Mutations in a minibinder against a Pedobacter glyoxalase-family protein

The target was a glyoxalase/fosfomycin resistance/dioxygenase domain-containing protein from Pedobacter.

Target sequence: MSNVIRYASVYIQNETESISFYTQYLKFTFCENVKLGVDEEWWILRKDERAETGIILIKLSTKALSKSTLILHTHDCILAYCRLREAGATELSTPLYSSLGLSFSFYDPNGNKIMLLEERKYNDLEI

Starting binder sequence: SERLLREIVETYVALFEQQEEELGVDAPELRAAQRRELEALREQYPDDAEELSAGGREVFLKFRAPLVALAQ

Here is the predicted structure of the unmutated complex.
């Protein structure tokens, strides 16, 4: 038996606005809404119903103060950046090379940071 | 598609100019990597590059000018 990452989670304040952000800009699919007692509710998003990983949007009845960073894979960082700008996304950082590869970031409506990463081997880009 | 391709090329130019400012202009391996990215882009969008004859050529030449300056 081996453990794998099944879901990453972020806290949200408004489910309608947050689901719209993740489905429209990041192309997730809303799959399931789960109530965990009176104080916690989940919206489960995956790329499709058969995907092995996904994101859970967590709403707490009390104000959640913590912000998360999600690092998502992209096959083409520059294309993703340009398409997000064309779709009206704002406050995007300029794409930059790092030791992990090519990436940029922006924020969801709740202040969570979303980084899109196109992984590249360091020796392919730097000597 | 033409607007998107132009924006993609311009974004690569900005990325290369930022790299050049951070790493300096005498980095031939950096320029070689940048050229590989440009060639991959042209291979990925061959029909769009042809359809952008006048305008596409102008954007492509803008993209090459920083690399030529670095070679000097």
């Amino acid at each position: 038996m081996s453990n794998v990452i099944r879901y990453a989670s972020v806290y949200i304040q408004n489910e309608t606005e947050s689901i719209s952000f993740y489905t429209q800009y990041l192309k997730f699919t809303f799959c399931e809404n789960v109530k965990l007692g009176v104080d916690e509710e989940w919206w489960i998003l995956r790329k499709d119903e058969r995907a092995e990983t996904g994101i859970i949007l967590i709403k707490l009845s009390t104000k959640a103060l913590s912000k998360s960073t999600l690092i998502l894979h992209t096959h083409d960082c520059i294309l993703a950046y340009c398409r997000l700008r064309e779709a009206g996304a704002t406050e995007l950082s300029t794409p930059l090379y790092s030791s992990l590869g090519l990436s940029f970031s922006f924020y969801d409506p709740n202040g969570n940071k979303i980084m899109l990463l196109e992984e590249r081997k360091y020796n392919d880009l730097e000597i | 598609s033409e607007r998107l391709l132009r924006e993609i090329v311009e974004t690569y130019v900005a990325l290369f100019e930022q790299q050049e400012e951070e790493l300096g202009v005498d980095a031939p391996e950096l320029r070689a990597a940048q050229r590989r990215e440009l060639e991959a882009l042209r291979e990925q969008y061959p029909d769009d590059a042809e359809e952008l004859s006048a305008g596409g050529r102008e954007v492509f030449l803008k993209f090459r000018a920083p690399l030529v300056a670095l070679a000097q």

Every structure and binding outcome described here was predicted by computation, not measured.

After mutation of the binder from L to I at position 15 and Y to L at position 45, predicted affinity was lower. Neither the starting parent nor this design settled into a reliable pose, so no contact could explain the effect of these first-helix and loop mutations.

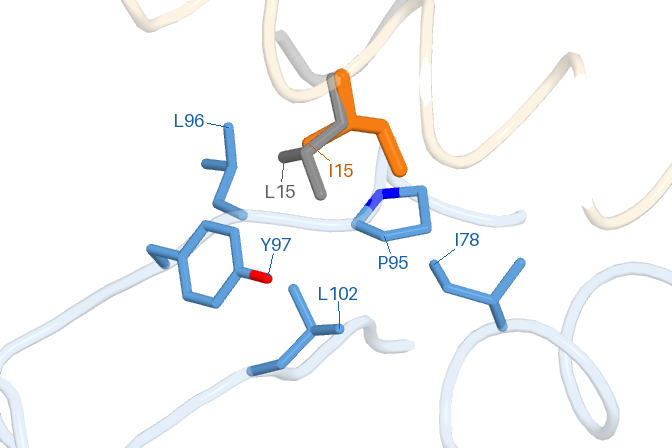
L to I at position 15 near target I78, P95, L96, Y97 and L102, with the old side chain gray, the new one orange and target residues blue. Each close-up shows one of several predicted models, with close polar atoms joined by dashes; the text counts only contacts that most of the models share.

Modelled engagement of the target waned with L to M at position 23, in the first helix, and E to K at position 37, in the second. The latter reversed a charge, but the binder's placement remained uncertain.

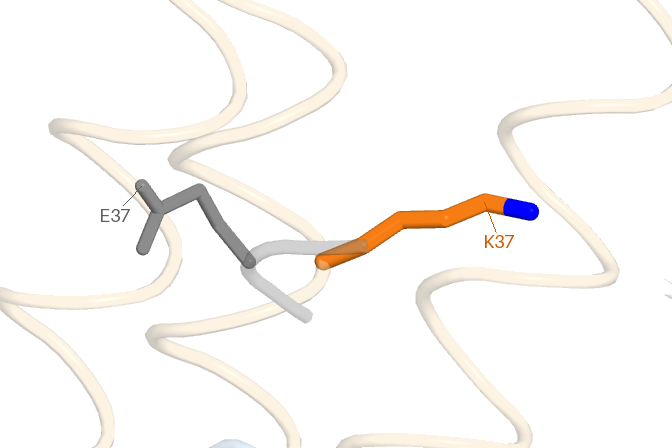
E to K at position 37, with the parent overlaid on the new pose and no target residue close enough to draw.

With E to K at position 7, in the first helix, and E to P at position 29, in the second, expected binding was weaker than the parent's. Proline can disturb a helix, though there was no dependable pose from which to judge.

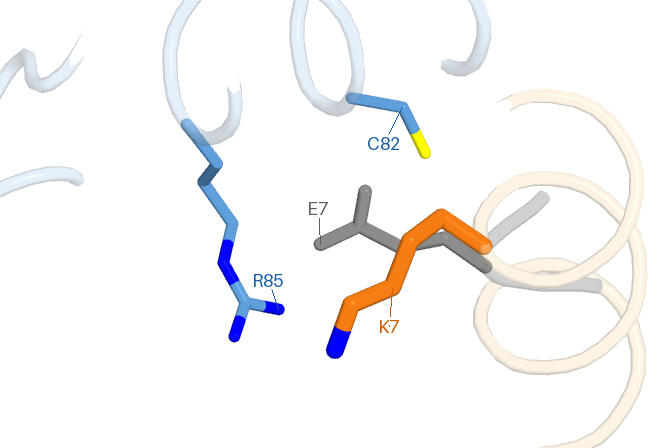
E to K at position 7, beside target C82 and R85.

With E to L at position 7 and K to E at position 62, the predicted interface bound about as well as before. L7 did find a defined place against target C82 and R85, while E62, in the third helix, made no lasting contact. The parent was retained.

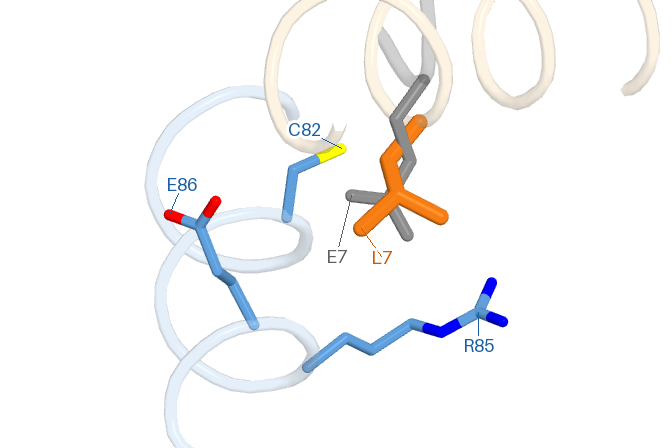
E to L at position 7, beside target C82, R85 and E86.

Set against the parent, the design with Q to Y at position 18 and E to Y at position 37 was inferior in computed binding. The added aromatic rings, one in each of the first two helices, produced no clear docking arrangement.

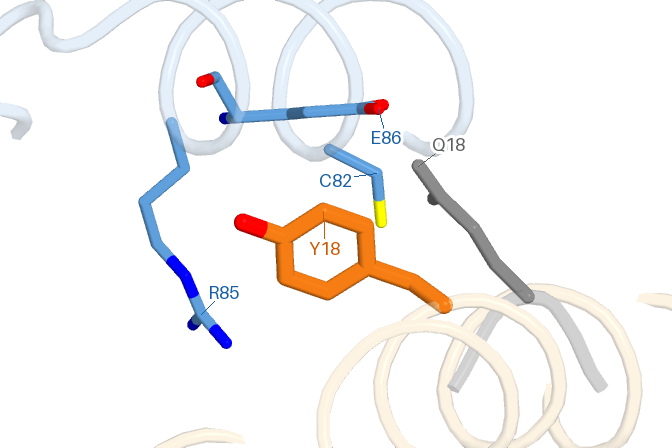
Q to Y at position 18 near target C82, R85 and E86, with the parent overlaid on the new pose.

After L to D at position 15 and E to T at position 29, predicted affinity fell. Aspartate put a charge in place of a nonpolar helical residue, but the pose was again too uncertain to reveal a cause.

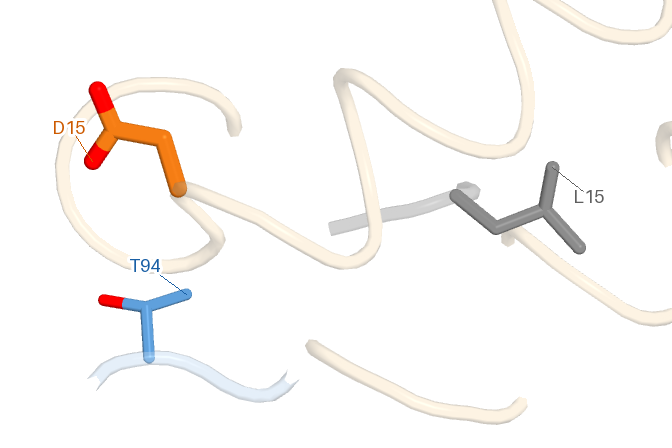
L to D at position 15 near target T94, with the parent overlaid on the new pose.

Modelled engagement weakened with A to F at position 33 and E to I at position 37. Making the second helix more hydrophobic yielded no identifiable interface.

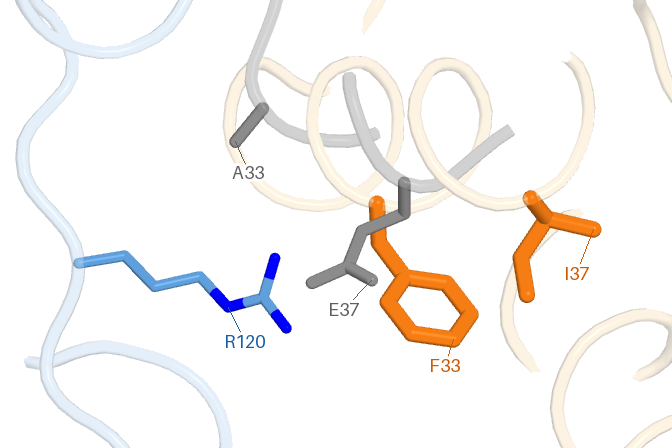
A to F at position 33 and E to I at position 37 near target R120, with the parent overlaid on the new pose.

For E to V at position 7 with E to L at position 29, expected binding was poorer than the parent's. Two acids became nonpolar, and the binder's position stayed unresolved.

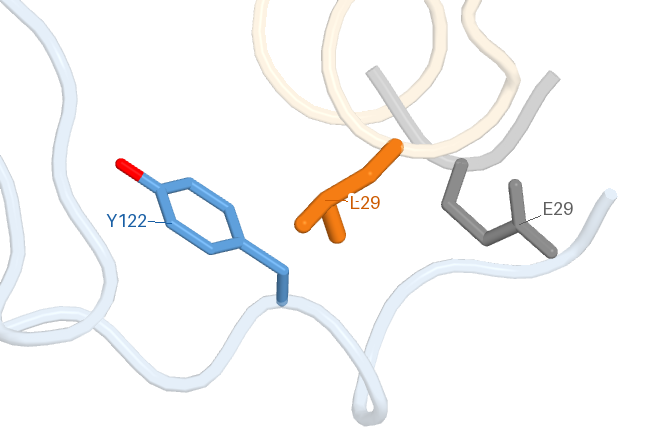
E to L at position 29 near target Y122, with the parent overlaid on the new pose.

With E to S at position 7 and P to R at position 46, the predicted interface bound better. A defined pose emerged, with S7 resting against target C82 and the loop residue R46 making no persistent contact. A small side chain may have let the two helices approach closely, although the mutations were not tested apart. This design became the parent.

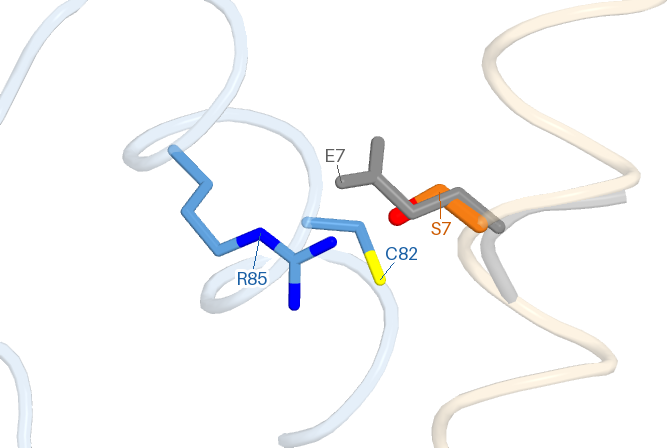
E to S at position 7, beside target C82 and R85.

Compared with this parent, S to T at position 7 with A to S at position 33 gave inferior computed binding. S7 had touched target C82, whereas A33 had no regular partner, and now the pose itself became unreliable. Threonine, like the valine tried earlier, branches at its first side-chain carbon and may have fitted this helical site poorly. A contribution from S33 could not be excluded.

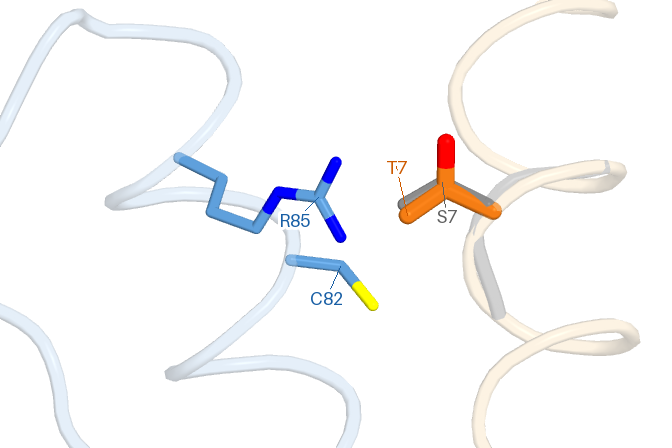
S to T at position 7, beside target C82 and R85.

After L to P at position 4 and Q to I at position 19, both in the first helix, predicted affinity was much higher. L4 had lain against target C82 and R83, while P4 met E86. I19 kept glutamine's contact with target Y97, offering its ring a more nonpolar surface. The binder also shifted: its E50 packed against target L79 and formed a salt bridge with R83, and its S53 hydrogen-bonded to target D76. These new third-helix contacts plausibly contributed to the gain. Both mutations were carried forward.

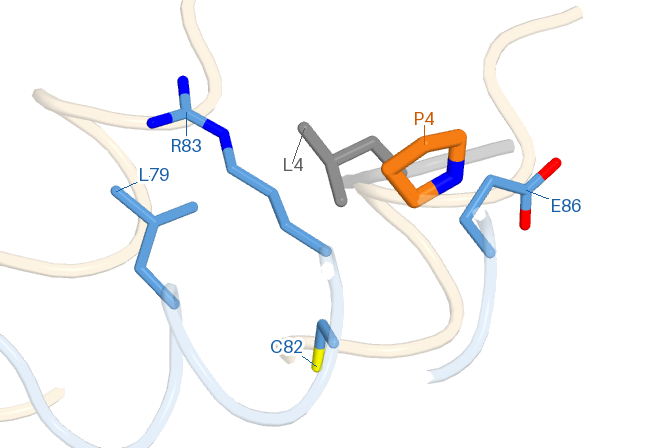
L to P at position 4, near target L79, C82, R83 and E86.

Modelled engagement waned sharply with I to L at position 8 and E to D at position 22. I8 had packed against target C82, but L8 only grazed I78 and C82, and the shorter D22 lost a faint contact with target Y97. Binder R57 gained a hydrogen bond to the backbone of target H75, yet binder E50, R57 and L61 lost their packing against L79, E118 and Y97, respectively. Side-chain shape at position 8 may have mattered for seating the whole binder, though D22 could have shared responsibility.

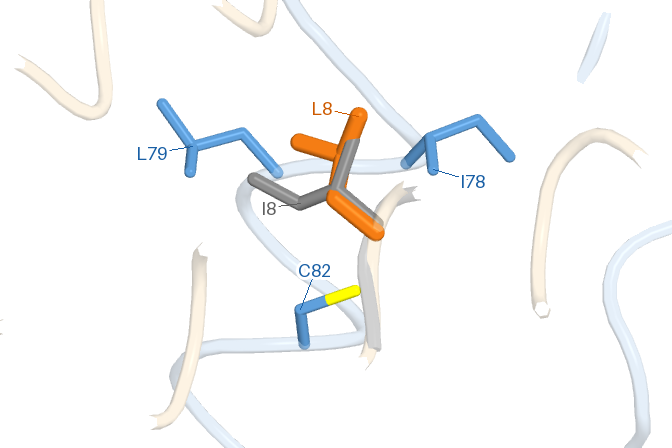
I to L at position 8, near target I78, L79 and C82.

For R to Y at position 57 with L to F at position 61, both in the third helix, expected binding was far weaker than the parent's. R57 had formed salt bridges with target D76 and E118, and L61 had leaned on target Y97. Neither aromatic replacement held a contact. The binder moved, giving up the interactions of its E50 and S53. Its F16 now met target Y122, and its R36 and E37 paired with target D124 and R120, apparently without compensating. Removing a positive charge from between two acids was a likely cost.

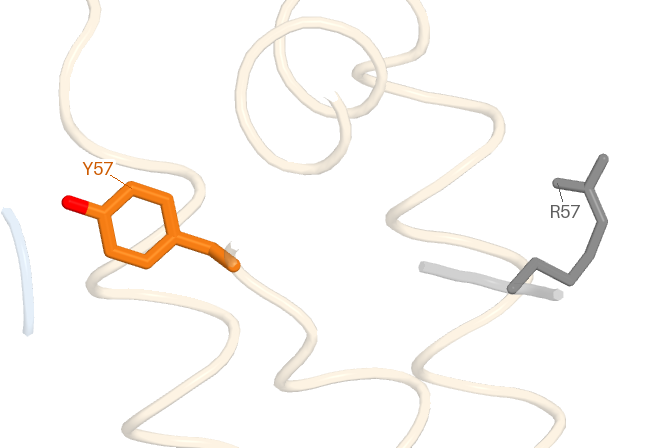
R to Y at position 57, with the parent overlaid on the new pose and no target residue close enough to draw.

With P to L at position 4 and G to H at position 55, the predicted interface bound better. The restored leucine exchanged proline's contact with target E86 for packing on C82 and R83, and binder R57 gained contact with target L102. Position 55 had no steady target partner before or after, though replacing glycine may have stabilized the third helix. This design became the parent, showing that the earlier predicted gain could survive without proline.

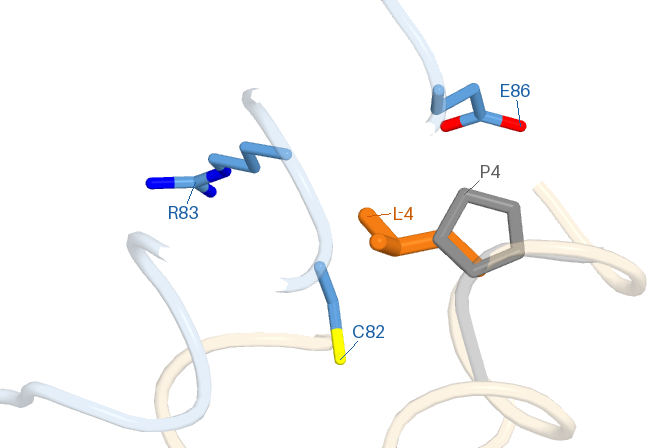
P to L at position 4, beside target C82, R83 and E86.

Set against the new parent, R to E at position 3 with Q to S at position 18 was essentially indistinguishable in computed binding. Binder R3's salt bridge to target E86 disappeared, as did Q18's light touch on target P95 and L96, suggesting that both were dispensable. The parent was kept.

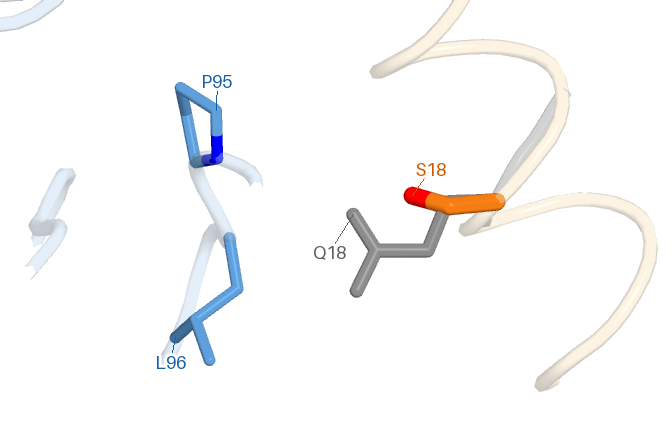
Q to S at position 18, near target P95 and L96.

After Q to I at position 18 and A to Y at position 54, predicted affinity was about the same. I18 packed against target T94 and L96, more than glutamine's glancing contact, while Y54, like alanine, only brushed target D76. Binder L15 moved from target L96 to Y97, and binder R57 and L61 lost their packing on L102 and Y97. Gains and losses seemingly cancelled, and the parent stood.

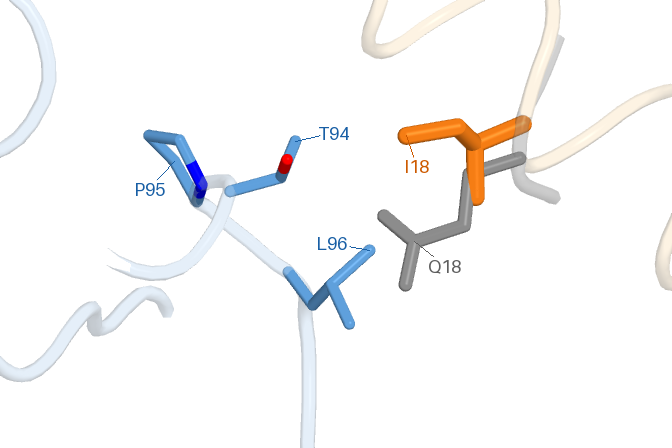
Q to I at position 18, near target T94, P95 and L96.

The best design overall carried E to S at position 7, Q to I at position 19, P to R at position 46 and G to H at position 55. It had a confidently modelled interface and far better predicted binding than the start.

Final binder sequence: SERLLRSIVETYVALFEQIEEELGVDAPELRAAQRRELEALREQYRDDAEELSAHGREVFLKFRAPLVALAQ

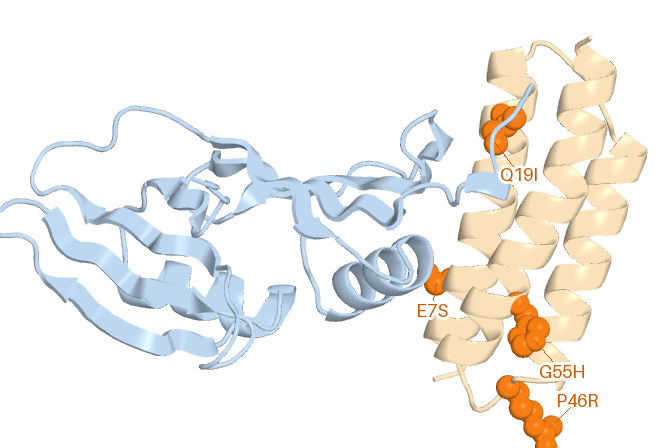
The whole final complex, with the target pale blue, the binder pale orange and side chains differing from the start as orange spheres.

The predictions favored a binder that engaged this target through its first and third helices. In the first, L4, a small S7 and I8 gathered around target C82, T11 and Y12 covered target I78, and L15 met target L96. In the third, they favored an acid at position 50 facing target R83, a hydrogen-bonding serine at 53 for target D76, and arginine at 57 for target E118. Binder F60, L61 and R64 packed against target Y97, with R64 also pairing with E126. Positions 3, 18 and 54 appeared tolerant. Because mutations came in pairs, the cautions were tentative: the predictions disfavored designs with valine, threonine or lysine at position 7, leucine at 8 with aspartate at 22, or aromatic rings at 57 and 61.